The target was sex-regulated protein janus-A from Tenebrionidae.

Target sequence: MSVIPQVADADIDPNGVFKYILIKLTCPNSDGKIEEKNIVRGYASCPYHSDINDKVTEELQNLKSAKTIRDWRTKVLGGGRINHDSEAKNIKVYGYSQGYGKADHEITVEILKKKYCDYNITWSDEGY

Starting antibody Fv, numbered sequentially along each chain: VH: QITLKESGPTLVKPTQTLTLTCTVSGFSVTNNNMHWIRQPPGKALEWLGVINGKDKKNYNAAFMSRLTITKDNSKNQVVLTMNNMDPVDTATYYCARSYEENYIIRYWGQGTLVTVSS VL: DIQMTQSPSSLSASVGDRVTITCKASQDVKKRLAWYQQKPGKAPKLLIYDATTRKTGVPDRFSGSGYGTDFTFTISSLQPEDIATYFCQQGITPPVTFGQGTKLEIK

Every structure and every gain or loss described here was a computational estimate, not a measurement.

## Variant 1: heavy-chain G26->L

The predicted effect of heavy-chain G26->L on affinity was strongly beneficial. The glycine, in CDR-H1, had only grazed target D54 and T57. Leucine packed against target E58, Q61 and W72 and formed a backbone hydrogen bond to T57. Its branched, nonpolar side chain probably covered surface that glycine could not reach.

The pose also shifted: heavy-chain I2 gained contacts with target E58, while heavy-chain N31 lost its hold on target V76 and Y100. This variant became the template, the design on which further edits were made.

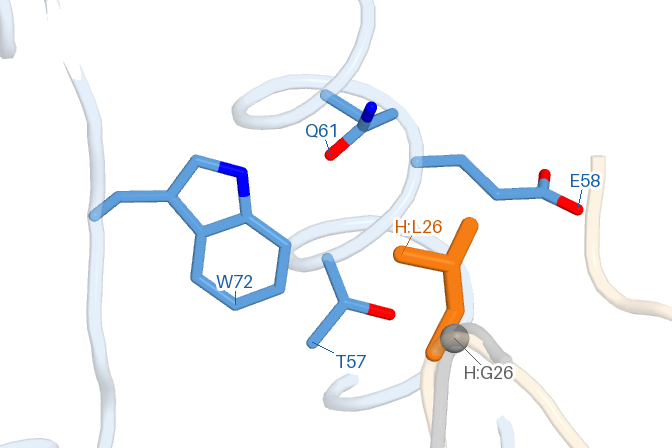
Heavy-chain G26->L near target T57, E58, Q61 and W72, with the old binder laid onto the new pose, the old residue gray, the new one orange and target residues blue. Throughout, dashed lines are the polar contacts of just the one model drawn; the text goes by what most predictions agree on, which may be fewer bonds.

## Variant 2: heavy-chain Y99->Q

Heavy-chain Y99->Q was predicted to make the antibody a much looser binder than the template. This CDR-H3 tyrosine had rested against target Y48, S50 and D51 while hydrogen bonding to D51 and D54. Glutamine kept both hydrogen bonds and added one to S50, but packed only against S50. Heavy-chain E101 and light-chain Y49 also lost their packing with target Y48. Polar contacts apparently could not replace the broad aromatic ring, and the template kept its tyrosine.

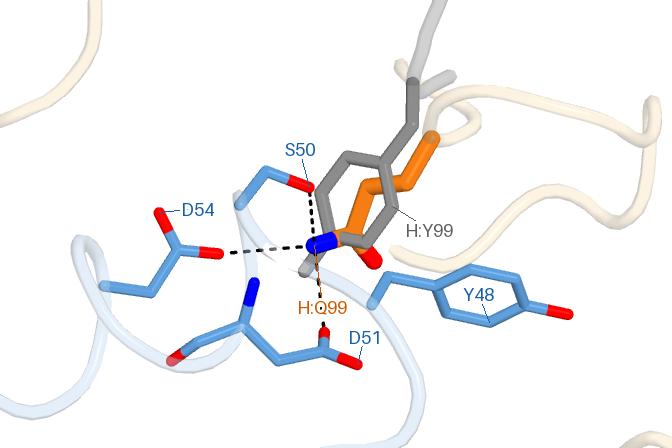
Heavy-chain Y99->Q beside target Y48, S50, D51 and D54.

## Variant 3: heavy-chain Y107->G

With heavy-chain Y107->G, computed affinity was severely compromised. The tyrosine, at the end of CDR-H3, had hydrogen bonded to target D54. The variant could not be placed reliably on the target, so there were no new contacts to explain the loss. The hydrogen bond need not have been the cause, since glycine also frees the backbone and may have loosened the base of the loop. The edit was dropped.

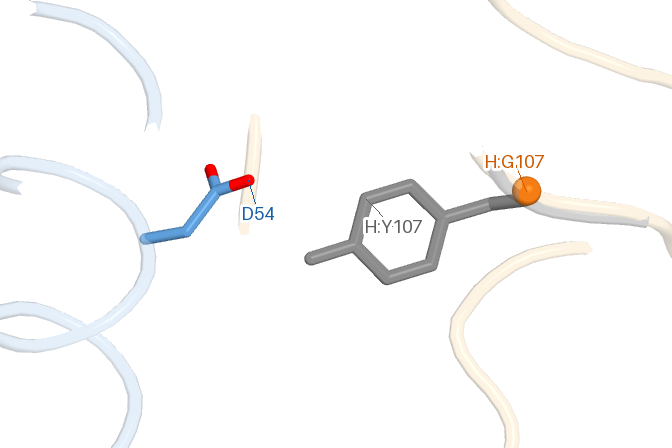
Heavy-chain Y107->G near target D54, with the variant laid onto the template's pose.

## Variant 4: heavy-chain R97->H

Basically, heavy-chain R97->H pushed predicted binding sharply downward. The arginine, at the start of CDR-H3, had formed a salt bridge with target D54, and with histidine no dependable binding pose emerged. Histidine is shorter and mostly uncharged at neutral pH, so it probably offered neither the reach nor the charge to pair with the aspartate. The template stayed as it was.

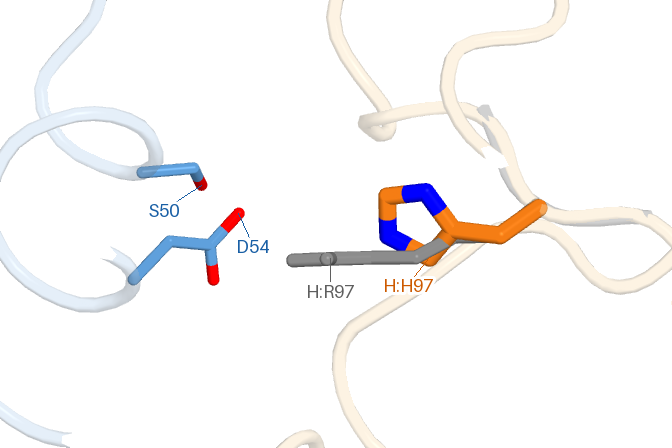
Heavy-chain R97->H near target S50 and D54, overlaid on the template's pose.

## Variant 5: light-chain D50->Y

The modelled effect of light-chain D50->Y on affinity was strongly detrimental. This CDR-L2 aspartate had hydrogen bonded to target Y48, and the variant's position on the target was uncertain. A compact carboxylate is a good acceptor for a tyrosine hydroxyl, whereas a bulky ring may have disrupted that bond and crowded the site. The aspartate was retained.

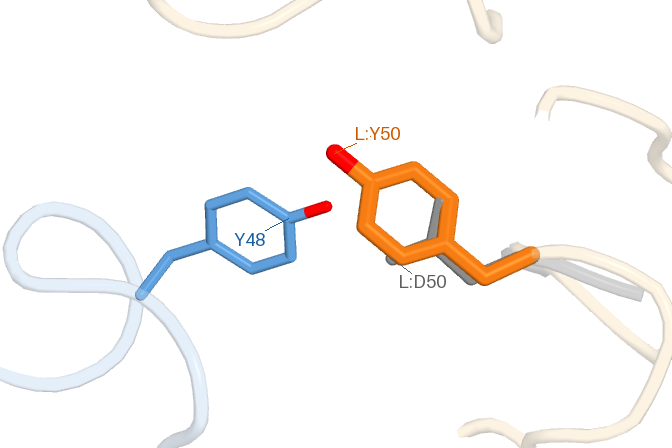
Light-chain D50->Y beside target Y48, overlaid on the template's pose.

## Variant 6: heavy-chain E100->A + Y107->K

Heavy-chain E100->A + Y107->K was expected to give a tighter binder than the template. Both edits lay in CDR-H3. In the template, the glutamate had only brushed target G99, and alanine did the same. Lysine gave up the tyrosine's hydrogen bond to target D54 and found no lasting partner. Elsewhere, heavy-chain E101 gained packing with target Q98, while heavy-chain I2 lost its backbone hydrogen bond to target E58 and light-chain Y49 left target Y48.

These contacts did not readily explain the gain. Removing a poorly paired negative charge near the target's acidic helix may have helped, but neither edit was tested alone. The result did suggest that the hydrogen bond from heavy-chain position 107 was dispensable. Both edits entered the template.

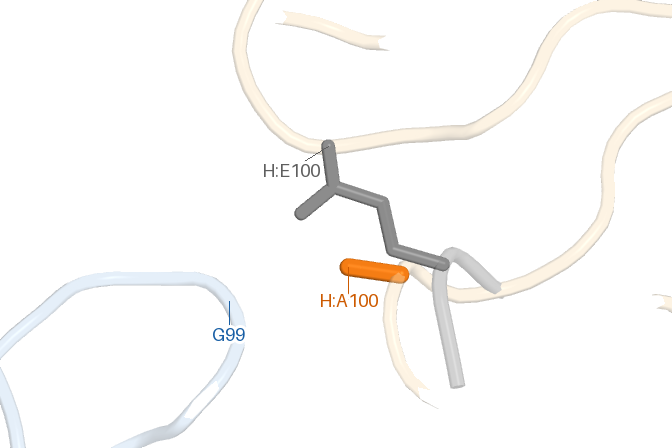
Heavy-chain E100->A beside target G99.

## Variant 7: heavy-chain R97->Y

Predicted affinity for heavy-chain R97->Y was badly compromised. The edit removed the CDR-H3 salt bridge to target D54, and no trustworthy pose remained. Tyrosine is large and can donate a hydrogen bond, but it is neutral. Together with the histidine result, this pointed to a need for positive charge on a long, flexible side chain. Arginine stayed.

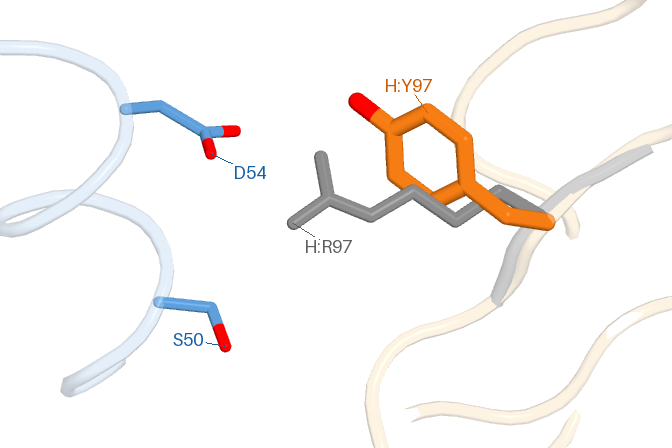
Heavy-chain R97->Y near target S50 and D54, overlaid on the template's pose.

## Variant 8: heavy-chain R106->S

Heavy-chain R106->S drove computed binding steeply downward. This CDR-H3 arginine had made a salt bridge with target D51, whereas serine had no stable contact with the target. Light-chain Y49 regained its packing with target Y48, but heavy-chain Y99 lost its packing with target S50. A short, neutral side chain presumably could not complement this second aspartate on the helix. The edit was not kept.

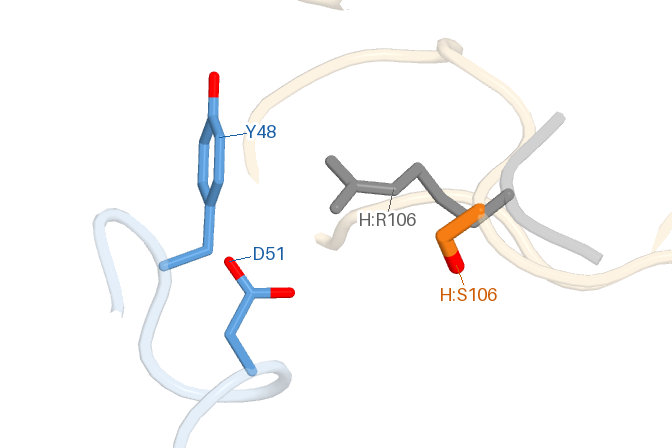
Heavy-chain R106->S near target Y48 and D51.

## Variant 9: heavy-chain L26->G + light-chain R32->Y

The expected effect of heavy-chain L26->G + light-chain R32->Y on affinity was detrimental. The leucine had packed against target T57, Q61 and W72, with a backbone hydrogen bond to T57, and glycine merely skimmed those residues. In CDR-L1, the arginine's hydrogen bond to target Y48 gave way to a glancing contact from tyrosine.

The pose moved, and heavy-chain S28, T30 and N31 gained hydrogen bonds to target T74, apparently without making up the difference. The loss agreed with the earlier benefit of leucine, although the light-chain edit's share could not be separated. Neither edit was carried forward.

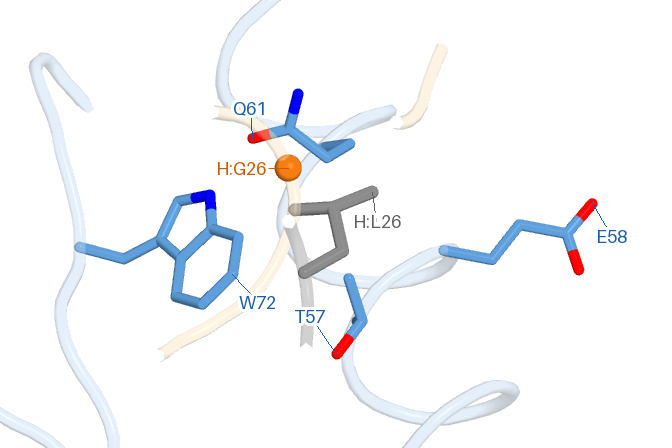
Heavy-chain L26->G near target T57, E58, Q61 and W72.

## Variant 10: heavy-chain Y99->T

Heavy-chain Y99->T was modelled as a far looser binder than the template. The tyrosine had combined packing against target Y48, S50 and D51 with hydrogen bonds to D51 and D54. With threonine, the complex had no convincing arrangement. Threonine also carries a hydroxyl, but holds it close to the backbone, so it probably lacked both the reach and the surface of the ring. The template was unchanged.

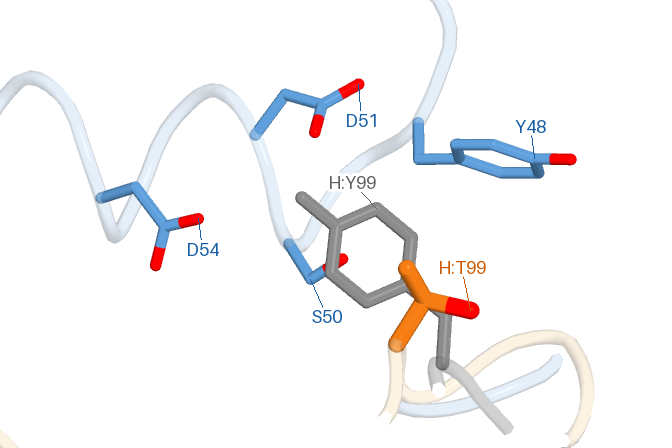
Heavy-chain Y99->T beside target Y48, S50, D51 and D54, overlaid on the template's pose.

## Variant 11: heavy-chain N102->G

Computed affinity for heavy-chain N102->G was compromised. The CDR-H3 asparagine had hydrogen bonded to target Y48. Glycine made no persistent contact, although light-chain Y49 settled back against that tyrosine. The missing amide, a more flexible loop or both could have accounted for the decline. The template kept asparagine.

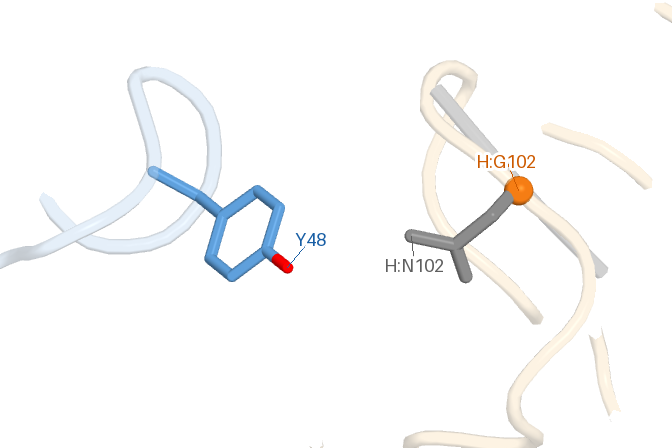
Heavy-chain N102->G beside target Y48.

## Variant 12: heavy-chain G53->V

Heavy-chain G53->V pushed predicted binding upward. The CDR-H2 glycine had made no consistent contact, whereas valine packed against target Y100. A small hydrophobic side chain suits an aromatic neighbour, which may explain part of the gain.

The pose shifted as well. Heavy-chain T30 came to rest on target K75, and heavy-chain N31 hydrogen bonded to both the backbone and side chain of target T74. In exchange, heavy-chain I2 left target D54, and heavy-chain L26 lost its hydrogen bond to target T57 and its packing with W72. This variant became the template.

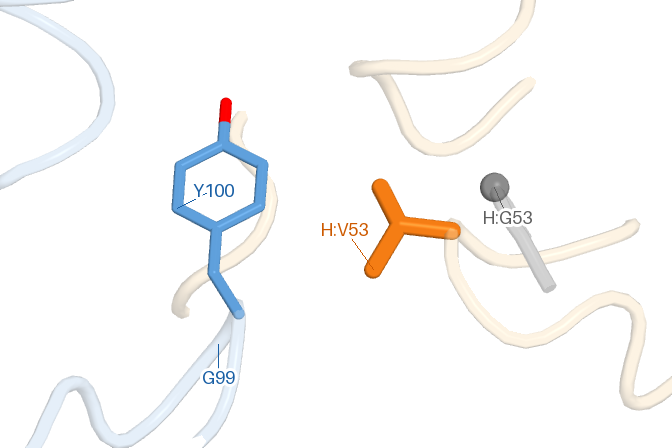
Heavy-chain G53->V near target G99 and Y100, with the old binder laid onto the new pose.

## Variant 13: heavy-chain E101->R

The predicted effect of heavy-chain E101->R on affinity was highly detrimental. This CDR-H3 glutamate had nestled against target Y48, H49 and S50, hydrogen bonding to the backbone of H49 and S50 and to the S50 hydroxyl. The arginine variant yielded no reliable pose. A carboxylate accepts hydrogen bonds from backbone amides, while arginine is a larger, positively charged donor and was probably mismatched here. Glutamate was retained.

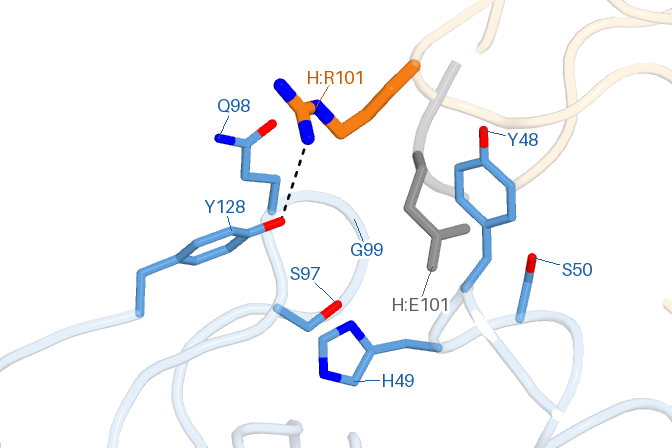
Heavy-chain E101->R among target Y48, H49, S50, S97, Q98, G99 and Y128, overlaid on the template's pose.

## Variant 14: heavy-chain A100->T

Heavy-chain A100->T was predicted to bind much more loosely than the template. By this stage, the CDR-H3 alanine packed against target G99 and Y100 and made a backbone hydrogen bond to target S50. Threonine touched S50 and Y100 but lost that bond and the G99 contact. Heavy-chain Y99 also lost contacts with target S50 and D51, although heavy-chain R106 gained a salt bridge to target D54. The branched side chain may have been too bulky for this spot and disturbed its neighbour. The edit was discarded.

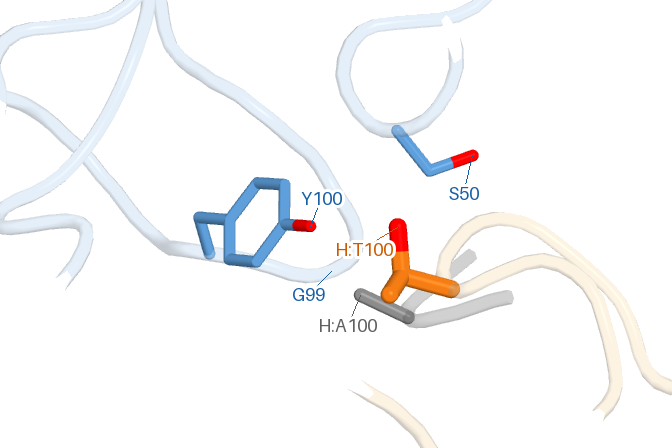
Heavy-chain A100->T beside target S50, G99 and Y100.

## The final design and what the predictions favored

Variant 12 was the best overall, with far better predicted binding than the start. It carried heavy-chain G26->L + G53->V + E100->A + Y107->K, and its interface was modelled with confidence.

Final sequence: VH: QITLKESGPTLVKPTQTLTLTCTVSLFSVTNNNMHWIRQPPGKALEWLGVINVKDKKNYNAAFMSRLTITKDNSKNQVVLTMNNMDPVDTATYYCARSYAENYIIRKWGQGTLVTVSS VL: DIQMTQSPSSLSASVGDRVTITCKASQDVKKRLAWYQQKPGKAPKLLIYDATTRKTGVPDRFSGSGYGTDFTFTISSLQPEDIATYFCQQGITPPVTFGQGTKLEIK

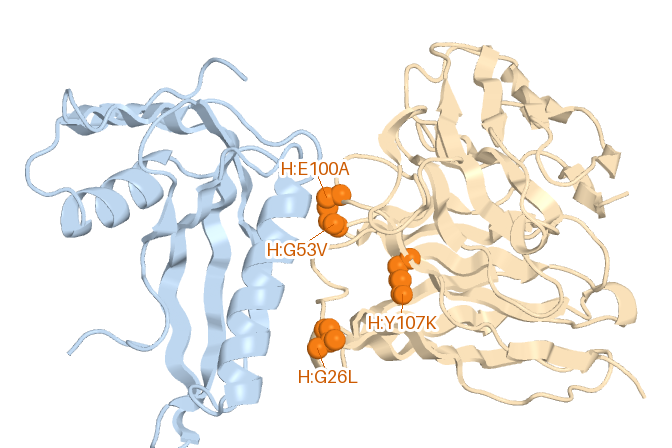
The whole final complex, with the target pale blue, the binder pale orange and side chains that differ from the start shown as orange spheres.

The predictions favored an interface centred on heavy-chain CDR-H3, with arginine at 97 to pair with target D54, tyrosine at 99 to combine packing with hydrogen bonds, a small alanine at 100, and glutamate at 101 to meet target H49 and S50. They also favored keeping heavy-chain N102 and R106, although neither held a steady contact in the final pose.

Around this core, the preferred design placed hydrophobic side chains at heavy-chain 26 and 53, against target Q61 and Y100. Heavy-chain T30 and N31 lay along the target strand from T74 to V76, and light-chain R32 and D50 supplied hydrogen bonds to target Y48.

The changes to avoid, by these estimates, were neutral replacements for the arginines facing the acidic helix, loss of the ring at heavy-chain 99, charge reversal at heavy-chain 101, extra bulk at heavy-chain 100 or light-chain 50, and glycine at heavy-chain 26, 53, 102 or 107.